Client: Which surface of the target does this nanobody cover?

Consultant: Mostly a set of strands and their adjoining loops, with a helix to one side. The target is a Phd/YefM family antitoxin from a type II toxin-antitoxin system of Micromonosporaceae.

Client: Here is the target: MDNTVPIGLRPLVERHGEPVDVEDARARWSALVTAAEAGAITLITRDRYQWAALVPMSEVAEISPDLPTWPVSDARAKLGHLVGEVHNLDTRVQVLTRHRRPVAALIDPGVLVDRPEPADRLPAETLLRDGHRIELVFEPGRPGHVGPDGDVLEEPEDWFYAANAYDNRDNVIAVGVGDTLGEALLRLAAPPPVEPADNPPF

And the starting nanobody: QVQLQESGGGLVQPGGSLRLSCAASGSTSSIYVMGWYRQVPGKERELVATIFSSGKRLFADSARGRFTISRGNAKNTVYLQMNNLKPEDTAVYYCWSFNTSGGDGQTWGQGTQVTVSS

Predicted starting complex, target first:
């Protein structure tokens, strides 16, 4: 780890990779913007003391017609200036466009520090914010039974944890199950519907 | 390693009944929960009913009062008895289970079509 990375930005380097200097970013600009459009986050630095993050548009908290916009090619030519404006908070967001369509943005990387990613939220938080109720349950299982002749009369069943989500009329809307309560809560979201169009079931 | 096989779907008139079956095979000793989802074309799958290994049953709004879920004698078969069927019950019905194997712990059947129409 390069000691010139500010301590507050080191979690972003571990998550998103080594920062790219402005000159190197210019050389690879089209590829970096394409990667950002596809969801990647790249840290860009000018001389190791000015910093910006190149992000997908999904990371822009508020989109308004007043945000500065730059065609991708123009932004390349002015990249050092744009990094400086974002770093100094002169302009909090610089929107990058292709054919007037927003594709990516430069933002202050501090906005990304300490902000939980939406994909890191527990399903339970979303359900609770939507006004649903969650019941946490330990299902104890049961021992089996063996008869006097050694015959198995009843197979044992293992215990597990369940998280059950209900709407305001007590109808079940989701169930999560696991060997720990944490697993049950993580699985509480409905099973993801793969659109398996033509995938054979097995 | 668990496989699920649905059966019992078909065409039925409004007000009629159908009984769906789901048979589990393979490594079935670790199944915690079995149940049913359904999917109307163009919509997301929705939960219909579940039955826990303890016998506890949970029902979604669409099923409440009209559908019953039960286990067969071998406990590796689950039934969905659907009564007083309505056109809005038309969907593909999927059996699913949670089990103890690694990964996400879920297994799905291939689906069976239920059509409620005059």
């Amino acid at each position: 780890m390069d000691n010139t990375v500010p301590i507050g930005l080191r979690p972003l380097v571990e998550r998103h990779g080594e920062p790219v200097d402005v000159e190197d970013a210019r050389a690879r600009w089209s590829a970096l913007v394409t990667a950002a459009e596809a969801g990647a986050i790249t840290l860009i630095t000018r001389d190791r003391y000015q910093w910006a993050a190149l992000v997908p548009m999904s990371e822009v908290a508020e989109i308004s017609p007043d945000l500065p916009t730059w065609p991708v090619s123009d932004a390349r030519a002015k990249l050092g200036h744009l990094v400086g404006e974002v770093h100094n908070l002169d302009t909090r967001v610089q929107v990058l466009t292709r054919h007037r369509r927003p594709v990516a943005a430069l933002i202050d990387p501090g906005v990304l520090v300490d902000r939980p990613e939406p994909a890191d939220r527990l399903p339970a938080e979303t359900l609770l914010r939507d006004g649903h109720r969650i019941e946490l349950v330990f299902e104890p299982g049961r021992p089996g039974h063996v008869g006097p002749d050694g015959d198995v009369l009843e197979e044992p069943e293992d215990w597990f944890y369940a998280a059950n989500a209900y709407d305001n009329r007590d109808n079940v809307i989701a169930v999560g199950v696991g060997d720990t309560l944490g697993e049950a809560l993580l699985r509480l979201a409905a099973p993801p519907p793969v659109e398996p169009a033509d995938n054979p079931p097995f | 390693q668990v496989q699920l096989q649905e059966s019992g779907g078909g065409l039925v008139q409004p007000g009629g009944s159908l009984r769906l079956s789901c048979a589990a095979s393979g490594s079935t000793s670790s199944i915690y929960v079995m149940g049913w989802y359904r999917q109307v074309p163009g919509k997301e799958r929705e939960l219909v009913a579940t039955i826990f290994s303890s016998g506890k049953r949970l029902f979604a709004d669409s099923a409440r009062g009209r559908f019953t879920i039960s286990r067969g004698n071998a406990k590796n078969t689950v039934y969905l008895q659907m009564n007083n069927l309505k056109p809005e019950d038309t969907a593909v019905y999927y059996c699913w289970s949670f089990n103890t194997s690694g990964g996400d712990g879920q297994t799905w059947g291939q689906g069976t079509q239920v059509t409620v129409s005059s």

Consultant: Numbering runs sequentially along each chain, without an antibody scheme. Structures and outcomes alike are computed, not measured: each effect comes from comparing predicted interfaces. Every round starts from the baseline, the best design so far.

Client: What about F52Y/L58I in CDR2? F52 rests on the target's E139, F160, A162 and V175, and L58 on its N164 and V172.

Consultant: A large predicted loss, with no reliable placement of the binder. The added hydroxyl or the altered branching may fit poorly against the strands, but the swaps cannot be separated.

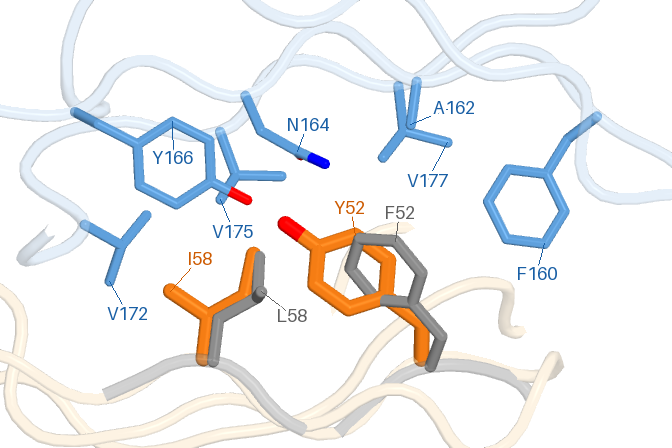
F52Y/L58I overlaid near target F160, N164, V172 and V175, with old side chains gray, new ones orange and target residues blue. Dashes in these pictures mark polar contacts in a single prediction; the text follows the consensus of the predictions, so the two can differ.

Client: And F59Y? The backbone of this CDR2 residue hydrogen-bonds to that of target V172.

Consultant: Predicted binding is sharply reduced, and the pose is uncertain. Tyrosine could make the same backbone bond, so that contact doesn't explain it.

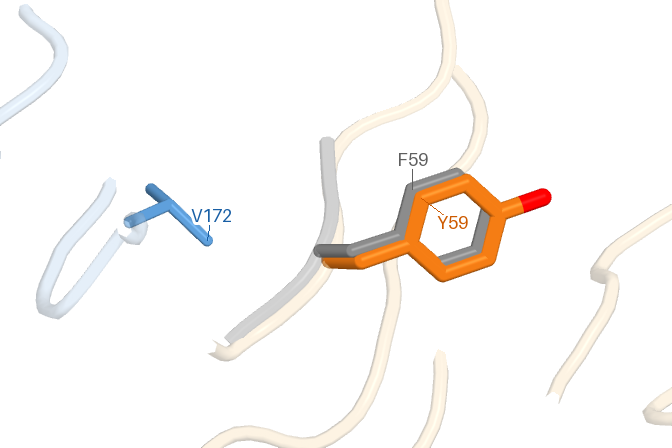
F59Y overlaid beside target V172.

Client: T50 in CDR2 only grazes target V175. What does T50S do?

Consultant: The modelled interface deteriorates greatly, leaving no dependable pose. Threonine's branched side chain may support the binder's local shape.

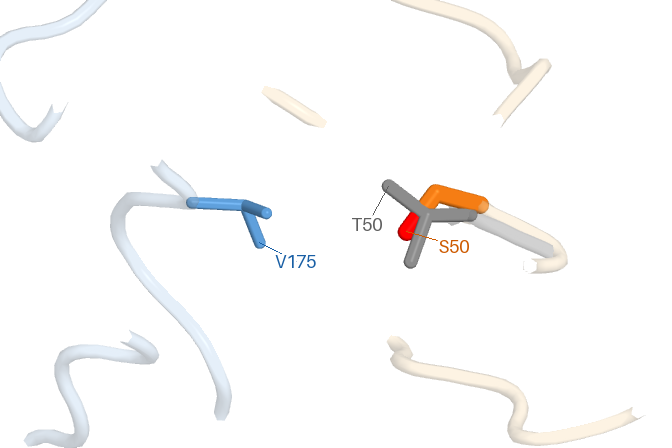
T50S overlaid beside target V175.

Client: How about S53G, where the CDR2 serine brushes target E157 and F160?

Consultant: A predicted loss, again without a trustworthy pose. Glycine perhaps makes the loop too flexible.

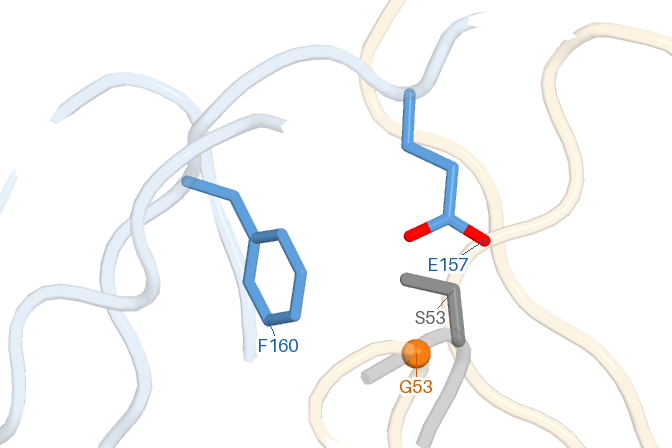
S53G near target E157 and F160.

Client: And F59L, at the backbone bond to target V172?

Consultant: Predicted binding is reduced, and the placement is unresolved. Neither leucine nor tyrosine stands in for phenylalanine, which suggests its particular shape helps position this backbone.

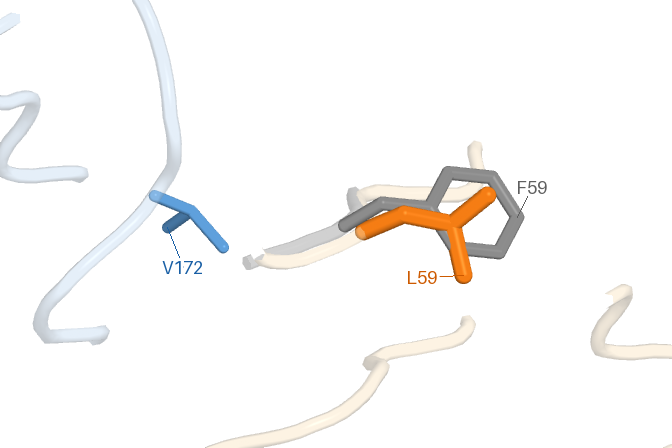
F59L overlaid beside target V172.

Client: In CDR3, F98 lies against target V177 and R187. What comes of F98M?

Consultant: A predicted gain, and the new baseline. M98 keeps both contacts and adds target G176. The binder's N99 backbone now bonds to target R187, while its V33 leaves target F160. A flexible hydrophobic chain probably settles against the strand more easily than a ring.

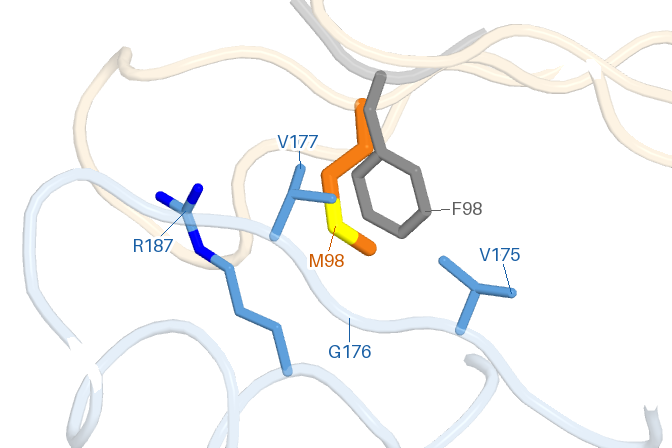
F98M with target G176, V177 and R187.

Client: Y32 in CDR1 touches target F160 and V177 and hydrogen-bonds to D179. What about Y32A?

Consultant: The modelled interface improves, so this swap is carried forward too. Alanine gives up the hydrogen bond but keeps both hydrophobic partners. Binder T100 shifts from target D179 to F160, and binder Y37 and R45 gain contact with target P191. Removing bulk may let the nanobody seat better.

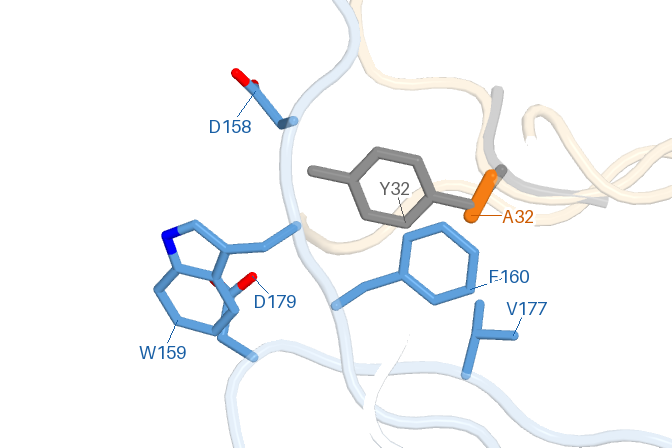
Y32A with target F160, V177 and D179.

Client: And G103I? That CDR3 glycine bonds to target R187 through its backbone.

Consultant: Predicted binding falls steeply, with no reliable pose. A bulky, branched residue may prevent the turn that presents this backbone to the arginine.

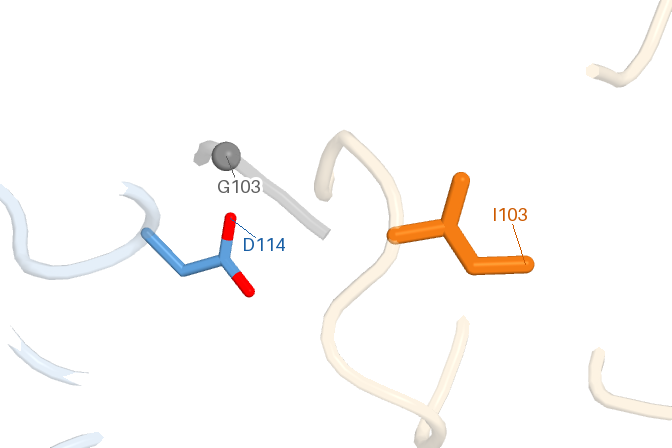
G103I overlaid near target D114.

Client: What of S53Y/L58N? In this baseline, the S53 backbone bonds to target R142, and L58 sits on target N164, Y166 and V172.

Consultant: A large predicted loss. Y53 trades the R142 bond for contact with target E157. N58 still touches V172 and Y166, hydrogen-bonding to the latter, but leaves N164. A polar residue may suit that patch poorly, though either swap could be responsible.

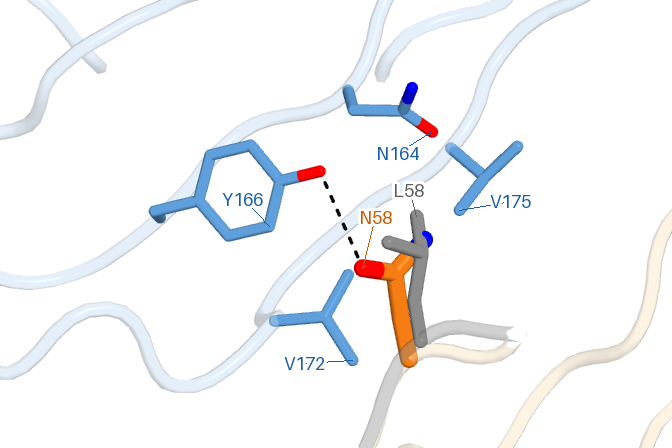
L58N with target N164, Y166 and V172.

Client: G102 in CDR3 just skims target R187. How does G102K fare?

Consultant: Predicted binding is essentially unchanged, and the baseline stays. Lysine also hardly reaches R187, although the binder's S101 backbone gains a bond to it. The side chain probably adds little to the interface.

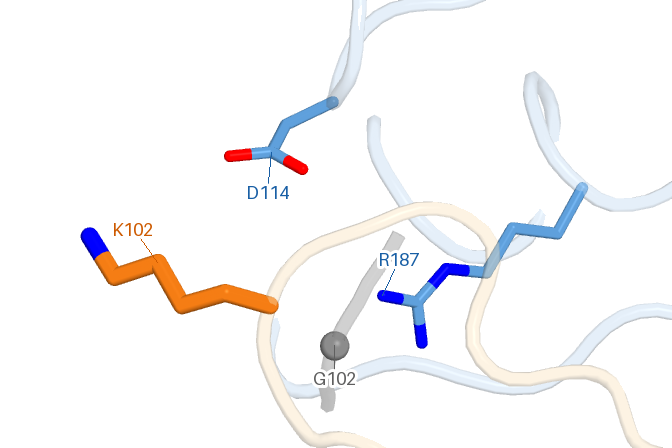
G102K near target D114 and R187.

Client: And T100N, where the CDR3 threonine leans on target F160?

Consultant: The modelled interface holds about level, so the swap is not kept. N100 touches target F160 and G178, bonds to the W159 backbone and pairs backbones with D179. The cost of stripping water from an amide may offset the new bonds.

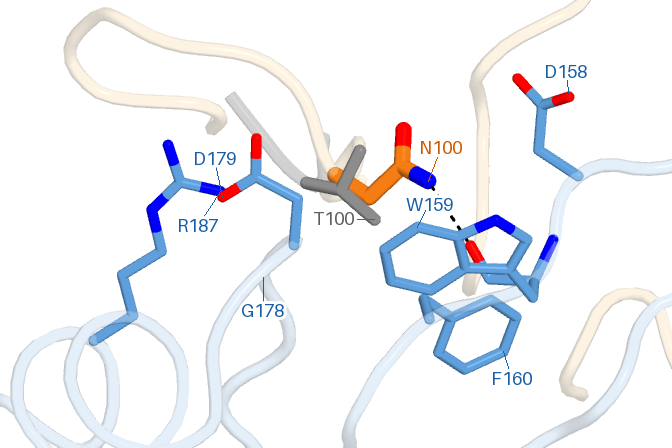
T100N with target W159, F160, G178 and D179.

Client: M98 covers target G176, V177 and R187. What happens with M98I?

Consultant: Predicted binding is reduced. Isoleucine touches target V175 and V177 but loses G176 and R187. Since methionine also beats phenylalanine, its slender, flexible reach seems to matter beyond hydrophobicity alone.

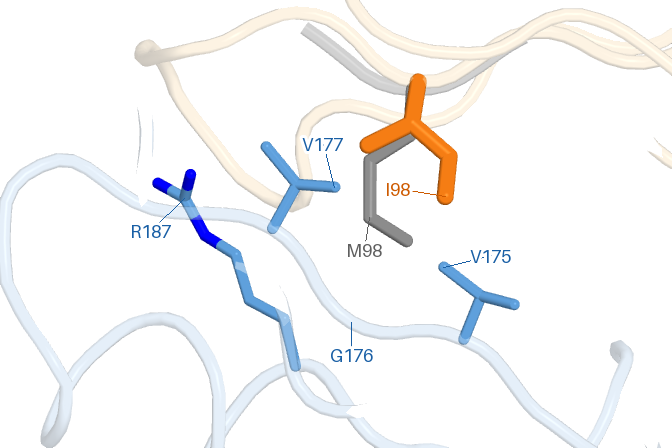
M98I with target V175, G176, V177 and R187.

Client: What about G105Y, at a CDR3 glycine in faint contact with target R187?

Consultant: No real predicted gain or loss, and the baseline stands. Tyrosine lies against R187, but binder G103 loses its bond there, and binder Y37 and R45 leave target P191. These changes may cancel out.

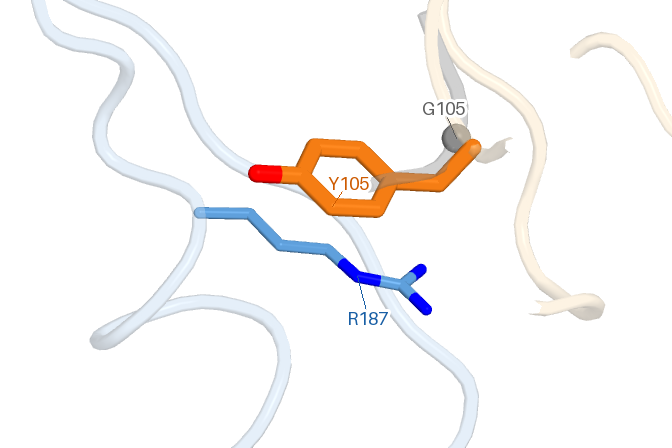
G105Y beside target R187.

Client: W96 in CDR3 rests on target V175. And W96I?

Consultant: Predicted binding stays much the same, and tryptophan remains. Isoleucine makes no lasting target contact, while the salt bridge from binder K56 moves from target E135 to E139. Such adjustments may compensate for the missing ring.

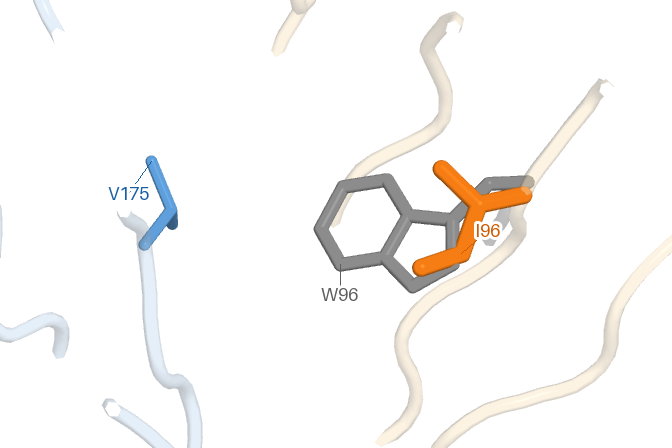
W96I near target V175.

Client: How about T50V/T100I? T50 grazes target V175, and T100 touches target F160.

Consultant: Predicted binding is improved, and both swaps join the baseline. V50 still only brushes V175. I100 lies against target D158, F160 and D179, and its backbone bonds to R187 and to the D179 backbone. The contacts point toward I100, while valine preserves threonine's branching, but neither swap is tested alone.

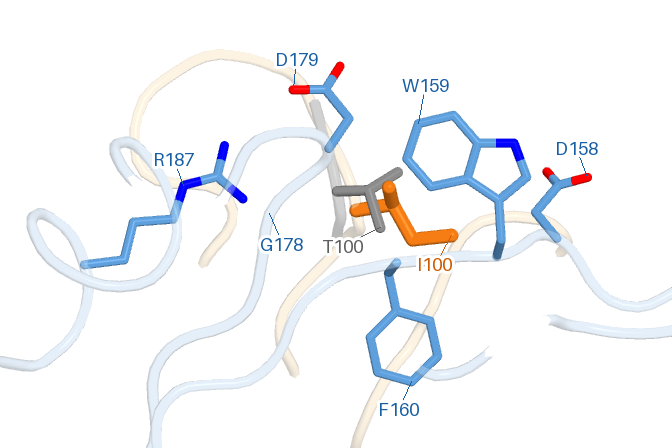
T100I with target D158, F160, D179 and R187.

Client: What does L58E do, given that leucine sits on target N164, Y166 and V172?

Consultant: The modelled interface deteriorates severely, and no pose is convincing. A negative charge is probably costly on this partly hydrophobic patch of an acidic surface.

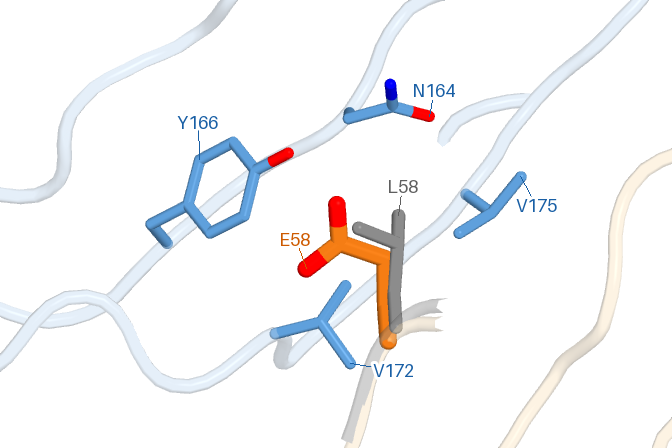
L58E overlaid near target N164, Y166 and V172.

Client: And L58I/D104F? L58 has those same partners, and the backbone of D104 in CDR3 bonds to target R187.

Consultant: A large predicted loss. I58 keeps leucine's partners, but F104 merely grazes target V111, and binder positions 102 to 104 all lose their backbone bonds to R187. That suggests a displaced CDR3, though L58I appears in both this pair and the earlier losing one, so it may contribute.

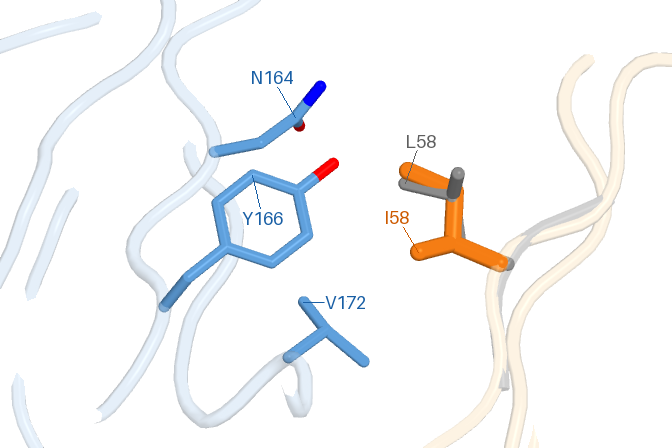
L58I with target N164, Y166 and V172, the earlier binder overlaid on the new pose.

Client: Which design comes out best overall?

Consultant: Y32A/T50V/F98M/T100I, a large predicted gain over the start, with an interface modelled at moderate confidence. Its sequence is: QVQLQESGGGLVQPGGSLRLSCAASGSTSSIAVMGWYRQVPGKERELVAVIFSSGKRLFADSARGRFTISRGNAKNTVYLQMNNLKPEDTAVYYCWSMNISGGDGQTWGQGTQVTVSS

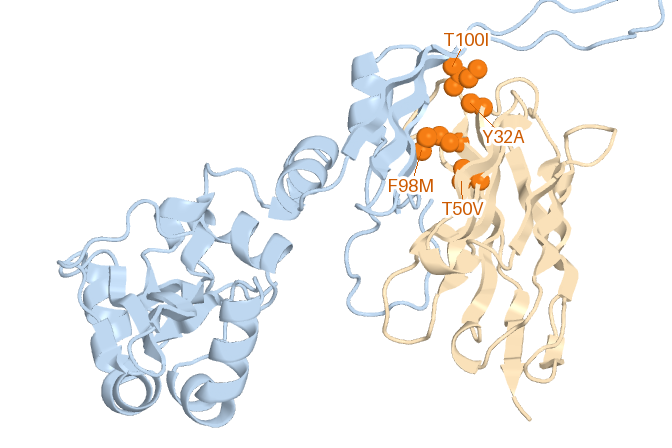
The whole final complex, with the target pale blue, the binder pale orange and side chains that differ from the start as orange spheres.

Client: So what does this target want from a binder?

Consultant: The predictions favor well-fitted hydrophobic side chains around target F160 and V177: a small one at binder position 32, flexible methionine at 98, and isoleucine at 100 together with valine at 50. They also favor a CDR3 that offers its backbone to target R187, with G103 and D104 retained.

In CDR2, they favor keeping F52 on target F160 and V175, L58 on target N164, Y166 and V172, and F59 paired with the V172 backbone. Binder L47, D61 and R64 complete the modelled contact around target V172, and K56 and K75 form salt bridges with target E135 and E157.

The predictions argue against a negative charge at binder position 58, replacing F59, trimming 50 to serine or 53 to glycine, and isoleucine at 98 or 103. The swaps tried at 96, 102 and 105 make little predicted difference, and extra hydrogen bonds alone are no promise of a gain.